The starting design was a nanobody that sat against an HTH-like domain-containing protein from Sphingomonadales, holding it with two loops, CDR2 and CDR3.

Target sequence: MQISQLAKILSERVANAGKGERVTQIHLFGIEFADEIGSAANQVVEASDIDNSYATEVRKGMRLAQFVQRR

Starting nanobody: QVQLQESGGGLVQAGGSLRLSCAASGGTISKYAMGWFRQAPGKEREFVAASQRKLGTTYYADSVRGRFTISRDNAKNTVYLEMNSLKPEDTAVYYCAAGGLGLGPNAGEDEVDFWGQGTQVTVSS

Here is the predicted structure of the unmutated complex.
């Protein structure tokens, strides 16, 4: 996937998150798209609607991908 | 610190139009989602509209969709709310808001980093 497509998905999920769920949506994004993001988490967040400091939260979600499985 | 100042409120007949402006100082709106909330007497402050900082996606409360339009002018450091087909139930104090994580239709007050002082809009029948 392109960085711009990933940034759009991230932006829309965070904007539409339920109350208190914004960082949760960032972590779920990192889990779901870990392979597509690869080493480009900073670039994805820079292209998105969320503040650059939240690249750390995307990387936390990506790290969780190796510990969780879909059911 | 960003400071937000609303203007353009007033008294208008039902079916009429108003344009609200929100001028920012002390920072640039290009870093933030910009939006509008409103508070009617005896009610909680509720989301009205937002425009995201980078991608420009807009969100509206269902009650105003098709009647209100949010826009932003980063060069003037200003955000606008065009209000058309106004109804008495639109009567409220309207607040400009800025949020660094974005502002969406489920945004509560805790997702807003900076608030304006508010401008009164009164819609008479």
């Amino acid at each position: 996937m392109q960085i711009s497509q990933l940034a759009k998905i991230l932006s829309e999920r965070v904007a539409n998150a339920g109350k208190g769920e914004r960082v949760t949506q960032i972590h779920l994004f990192g889990i779901e798209f870990a392979d597509e993001i690869g080493s480009a988490a900073n670039q994805v967040v820079e292209a998105s609607d969320i503040d650059n400091s939240y690249a750390t939260e995307v990387r936390k979600g990506m790290r969780l991908a190796q510990f969780v499985q879909r059911r | 610190q960003v400071q937000l100042q609303e203007s353009g409120g007033g008294l208008v007949q039902a079916g009429g139009s108003l344009r609200l402006s929100c001028a920012a100082s002390g920072g640039t709106i290009s870093k933030y989602a910009m939006g509008w909330f409103r508070q009617a007497p005896g009610k909680e402050r509720e989301f009205v509209a937002a425009s995201q900082r980078k991608l420009g996606t807009t969100y509206y409360a269902d009650s105003v969709r098709g009647r209100f339009t949010i826009s932003r002018d980063n060069a003037k450091n200003t955000v606008y709310l065009e209000m058309n087909s106004l109804k008495p139930e639109d009567t409220a104090v309207y607040y400009c808001a800025a949020g660094g994580l974005g502002l969406g239709p489920n945004a509560g007050e805790d997702e807003v980093d900076f608030w304006g002082q508010g401008t009164q809009v009164t819609v008479s029948s």

Residues are numbered consecutively along each chain, without an antibody numbering scheme. In CDR2, residues 52 to 55 gathered around the target's loop residue Asp49, while Tyr59 lay against the target's helical Ala15 and Asn16. CDR3 reached the target's Asn16, Arg22, Ile50, Asp51 and Tyr54. All structures and effects came from comparing computed models, and none was measured. Each mutant was built on the best design so far, the parent sequence, and compared with it.

The first mutant combined Arg53→Gly in CDR2 with Gly100→Tyr and Leu101→Phe in CDR3, and predicted binding was greatly reduced. Arg53 had hydrogen-bonded to the target's backbone from Ser48 to Ile50, Gly100 had bonded to Asp51, and Leu101 had nestled against Arg22, Ile50 and Tyr54. The mutant had no reliable pose. Lost bonds or crowding by the rings could have been responsible.

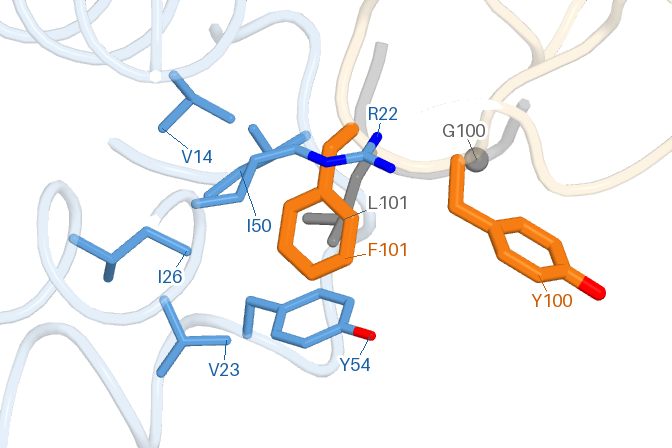
Leu101→Phe and Gly100→Tyr near target Arg22, Ile50 and Tyr54, with old side chains gray, new ones orange and target residues blue. Only one of the repeated predictions is pictured each time, with dashes for its possible hydrogen bonds; some don't hold up in repeat predictions, and the text doesn't count them.

With Tyr59→Asp, Leu103→Gly and Gly104→Asp, predicted affinity fell sharply, and the model could not place the binder with confidence. Tyr59 had supplied both packing and a hydrogen bond to the target's Asn16, whereas the two CDR3 residues had only grazed the target. No single swap could be blamed.

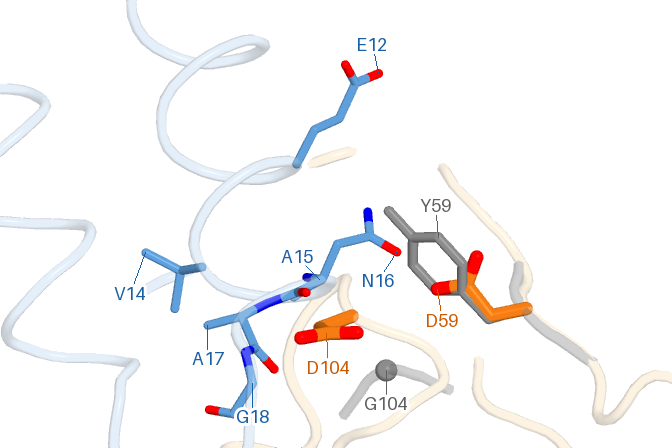
Tyr59→Asp and Gly104→Asp, laid onto the parent's pose near target Glu12, Ala15 and Asn16.

Three CDR3 swaps, Pro105→Arg, Glu111→Asp and Val112→Ile, left predicted binding essentially unchanged. Glu111 had rested against the target's Arg22, and Asp111 added a salt bridge to it, while Arg105 and Ile112 found no steady partner. Gly104 gained a backbone bond to the target's Ala15, but Tyr59 lost its bond to Asn16 and Leu101 its contact with Ile50, so the changes may have cancelled. The parent sequence stayed.

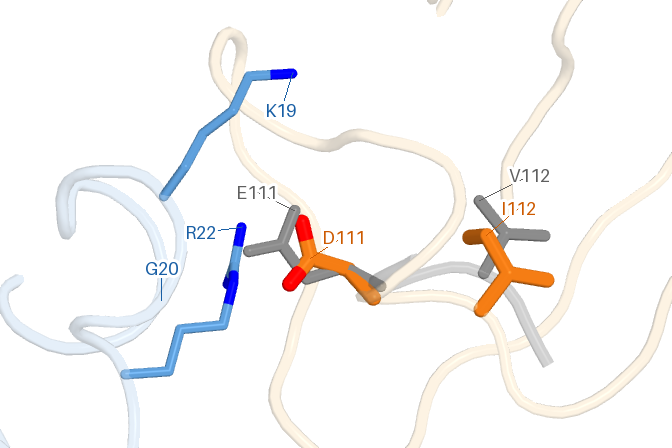
Glu111→Asp and Val112→Ile, with target Lys19, Gly20 and Arg22.

The predicted effect of Gly56→Asn, Leu103→Ile and Asn106→Ser was negative. Asn106 in CDR3 had hydrogen-bonded to the backbone of the target's Asn16, which a shorter serine might not reach. The other two positions had made only glancing contact. Without a dependable pose, the cause remained open.

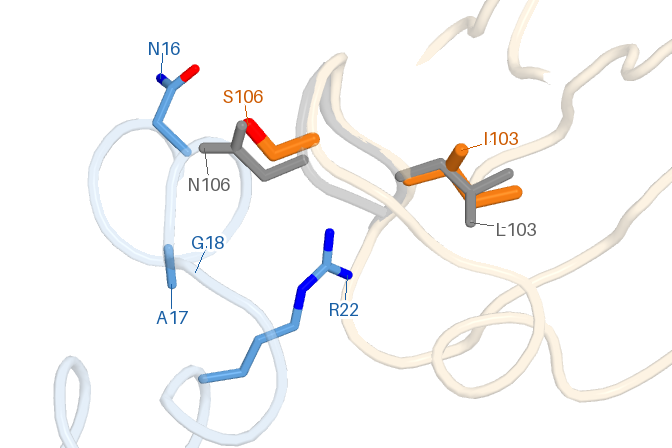
Asn106→Ser and Leu103→Ile, with target Asn16, Ala17, Gly18 and Arg22.

Leu103→Asp on its own greatly reduced predicted binding and left no trustworthy pose. The leucine had merely brushed the target's Arg22, so its contacts did not explain the loss. Perhaps it helped shape CDR3, a job that a small, charged side chain could not do.

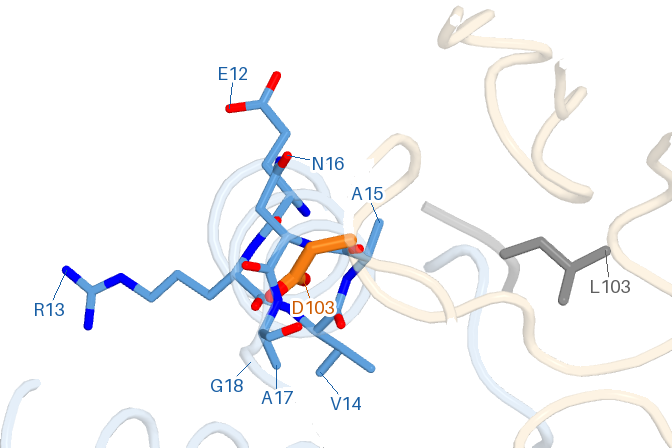
Leu103→Asp, laid onto the parent's pose beside target residues Glu12 to Gly18.

Gly100→Lys, also in CDR3, improved predicted binding and became the parent sequence. The backbone hydrogen bond to the target's Asp51 was present both before and after. Lysine may have helped by bringing positive charge near that aspartate, or by making the loop less flexible than glycine had.

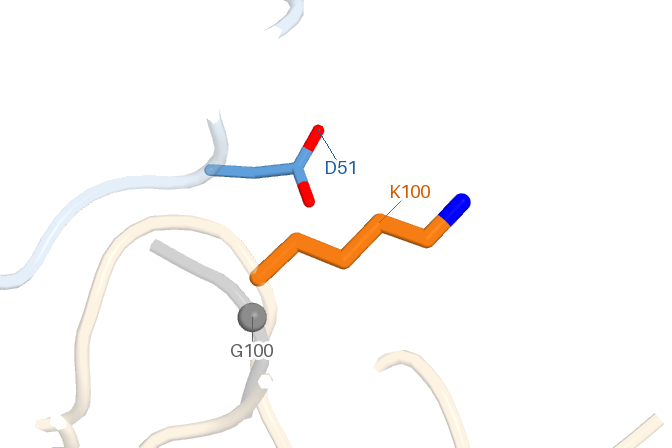
Gly100→Lys beside target Asp51.

Val112→Ile made no appreciable difference to predicted affinity and was not kept. Neither side chain held steady contact with the target, although the binder's Asn106 lost a bond to the backbone of the target's Ala17.

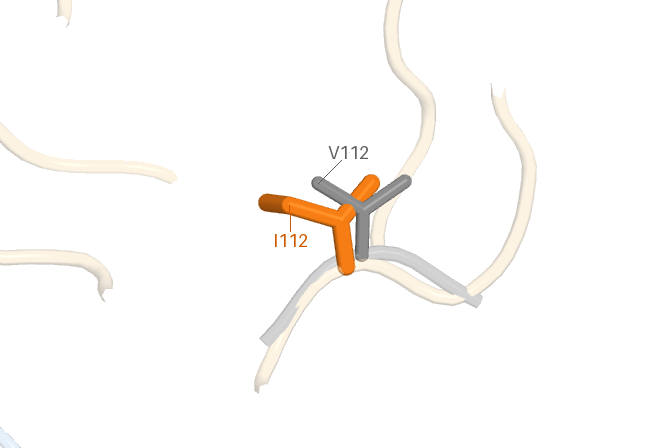
Val112→Ile, with no target residue close enough to be drawn.

When CDR2 received Tyr59→Trp, predicted affinity decreased. Tyrosine had packed against the target's Ala15 and hydrogen-bonded to Asn16, but tryptophan scarcely reached either. Leu101 also lost contact with the target's Ile50. The larger ring, lacking a hydroxyl, apparently fitted this helix less well.

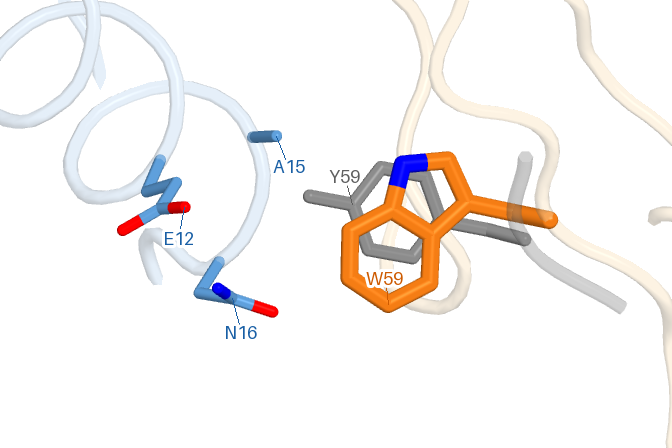
Tyr59→Trp near target Glu12, Ala15 and Asn16.

Gly102→Ala, Gly104→Arg and Pro105→Phe together reduced predicted binding. Ala102 kept the backbone bond to the target's Arg22 and added packing on Val14 and Ala15, and Arg104 bonded to Asn16. However, Phe105 lost proline's light touch on the target, and Tyr59 lost its own bond to Asn16. The new contacts may not have made up for altering the glycines and proline that shaped CDR3.

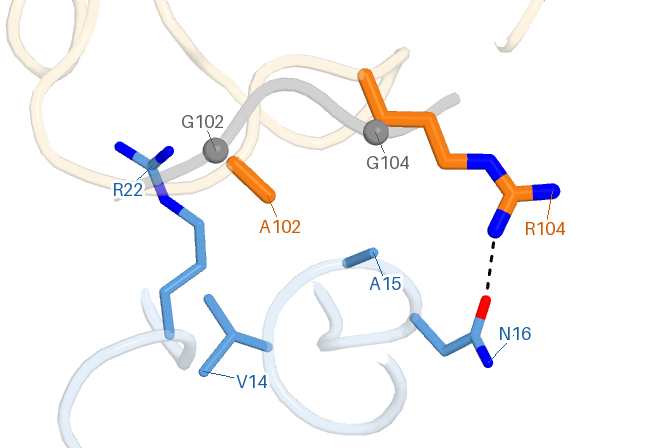
Gly102→Ala and Gly104→Arg, with target Val14, Ala15, Asn16 and Arg22.

For Leu55→Gly, Lys100→Gly and Glu111→Asp, the predicted effect was strongly negative, with no convincing pose. Leu55 in CDR2 had packed against the target's Lys8 and Asp49, and in this parent Glu111 had bonded to Gly20 and formed a salt bridge with Arg22. Removing the leucine while undoing the helpful lysine plausibly weakened both loops at once.

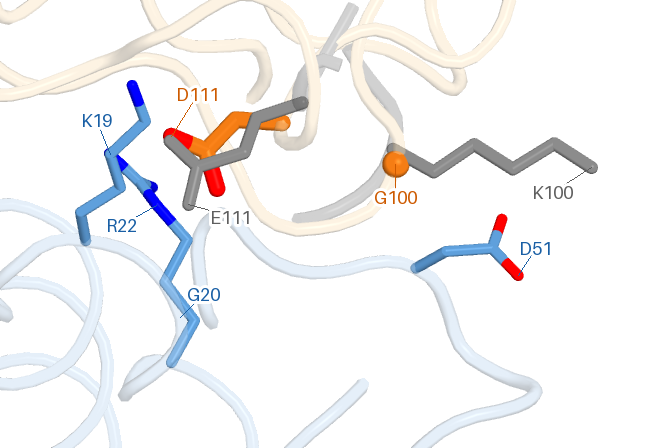
Lys100→Gly and Glu111→Asp, with target Lys19, Gly20, Arg22 and Asp51.

Predicted affinity decreased with Gly102→Asp. In place of glycine's backbone bond to the target's Arg22, the aspartate made a salt bridge to it and a bond to the backbone of Ala15. Yet the binder's Arg53, Tyr59 and Lys100 lost hydrogen bonds to Ser48, Asn16 and Asp51, respectively. An attractive charge pair seemed to have come at the expense of the surrounding fit.

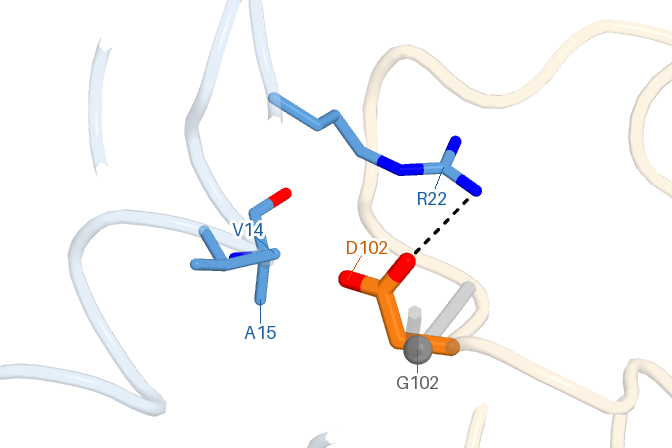
Gly102→Asp, with target Val14, Ala15 and Arg22.

The next mutant paired Thr28→Ser and Lys31→Arg in CDR1 with Glu111→Asp, and its predicted effect was positive. Lys31 had only skimmed the target's Asp51, whereas Arg31 formed a salt bridge with it. Asp111 kept the salt bridge to Arg22 but dropped glutamate's other hydrogen bonds, and position 28 had no steady contact either way. The new charge pair may have helped, but no swap was isolated. All three entered the parent sequence.

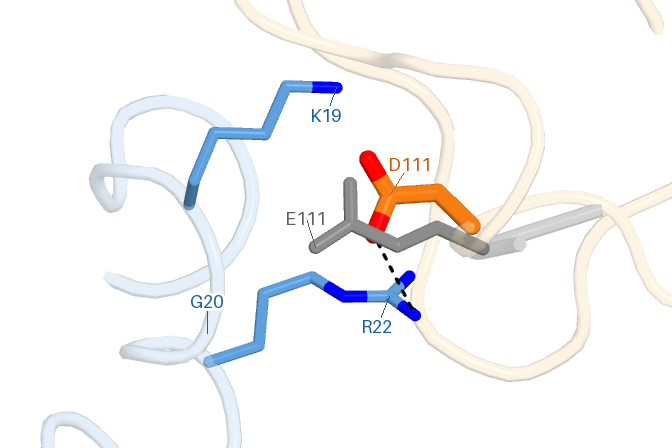
Glu111→Asp beside target Lys19, Gly20 and Arg22.

Gly99→Asp increased predicted affinity and was carried forward too. Glycine had made no steady contact from this CDR3 position, while aspartate formed a salt bridge with the target's Arg22. Tyr59 regained its bond to Asn16 and the binder's Lys54 bonded to the backbone of Glu46, although Arg31 lost its salt bridge and Arg53 some backbone bonds. Position 99 evidently offered a better approach to Arg22 than position 102 had.

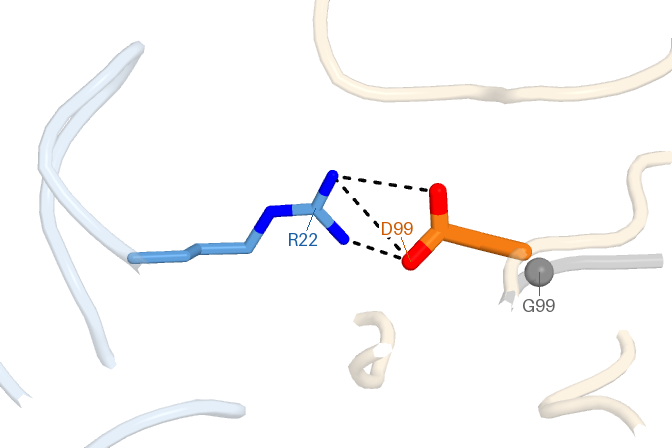
Gly99→Asp beside target Arg22.

Predicted binding was reduced by Arg53→Trp, Asp99→Leu and Leu101→Ala. Trp53 stayed against the target's Asp49 but lost arginine's bond to Ile50. Leu99 could only pack against Arg22, giving up the salt bridge, and Ala101 met the same neighbours as leucine with much less surface. Any of these could have outweighed the new contacts that Arg31 made with the target's Glu46 and Asn52.

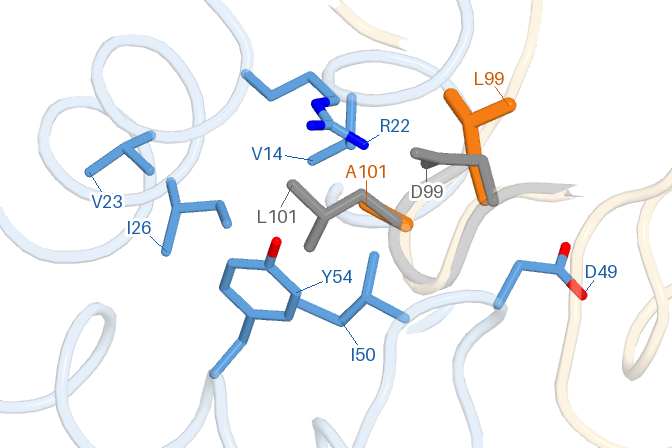
Leu101→Ala and Asp99→Leu, with target Arg22, Ile50 and Tyr54 among their neighbours.

Val112→Ile, tried on this newer parent, left predicted affinity about level and was not adopted. Isoleucine just grazed the target's Arg22, where valine had made no steady contact. The binder's Lys54 gained a salt bridge to Glu46 without evident benefit.

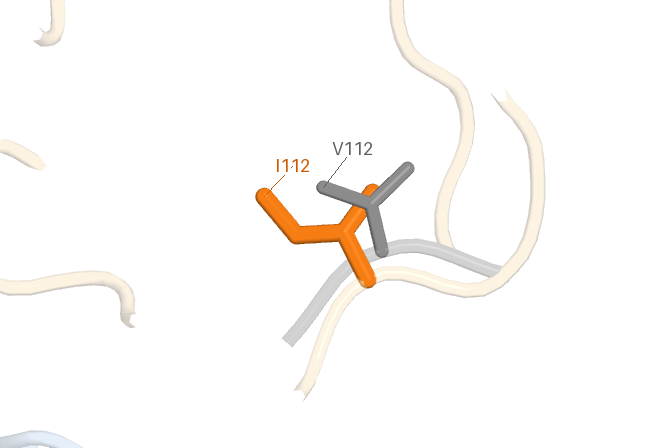
Val112→Ile in the newer parent, with no target residue near enough to be shown.

With Arg31→Tyr, predicted binding was effectively unchanged, and the parent sequence stood. Arginine had by now been making only faint contact with the target's Asp51, and tyrosine made none that lasted. The same Lys54 salt bridge appeared. This parent seemed to depend little on position 31.

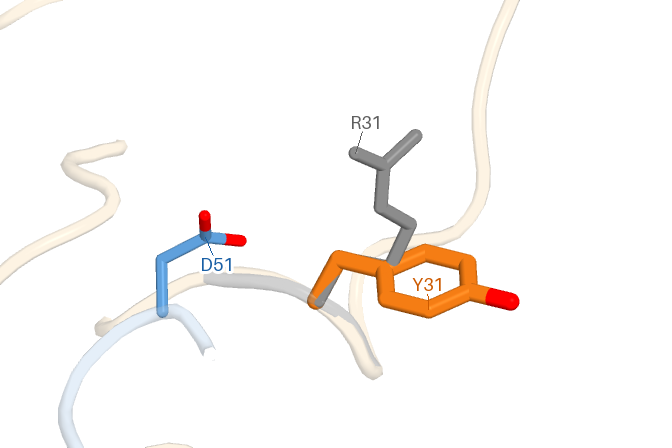
Arg31→Tyr near target Asp51.

The best design overall carried Thr28→Ser, Lys31→Arg, Gly99→Asp, Gly100→Lys and Glu111→Asp. Its modelled interface was confident, and its predicted binding was greatly improved over the start.

Final nanobody: QVQLQESGGGLVQAGGSLRLSCAASGGSISRYAMGWFRQAPGKEREFVAASQRKLGTTYYADSVRGRFTISRDNAKNTVYLEMNSLKPEDTAVYYCAADKLGLGPNAGEDDVDFWGQGTQVTVSS

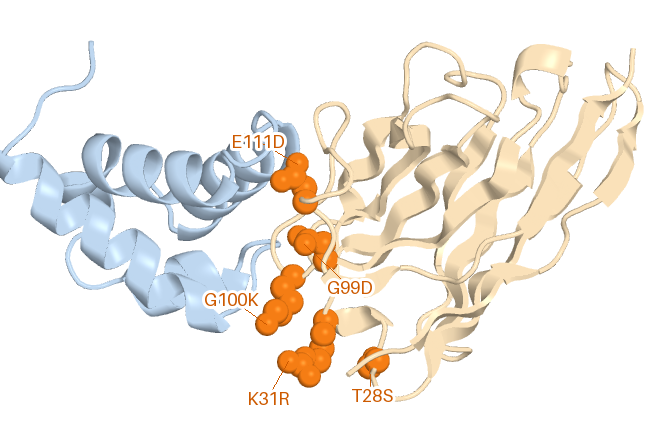
The final complex, with the target pale blue, the binder pale orange and side chains that differ from the start as orange spheres.

For this target, the predictions favored complementary charges on a well-preserved scaffold of loops. In CDR3, that meant aspartate at 99 facing the target's Arg22 and lysine at 100 against Asp51. The best design also kept a hydrophobic Leu101 against Arg22, Ile50 and Tyr54, with Gly102, Gly104, Asn106 and Asp111 supplying hydrogen bonds. In CDR2, tyrosine was preferred to tryptophan at 59, beside the target's Ala15 and Asn16. Gln52, Arg53, Lys54 and Leu55 held the target's Asp49 loop through packing and backbone bonds, though none was tested alone.

The predictions argued against aspartate at 102 or 103, and against combinations that stripped side chains from the main contacts, while the swaps tried singly at 31 and 112 mattered little. A new salt bridge tended to be favored only when the surrounding interface largely held together.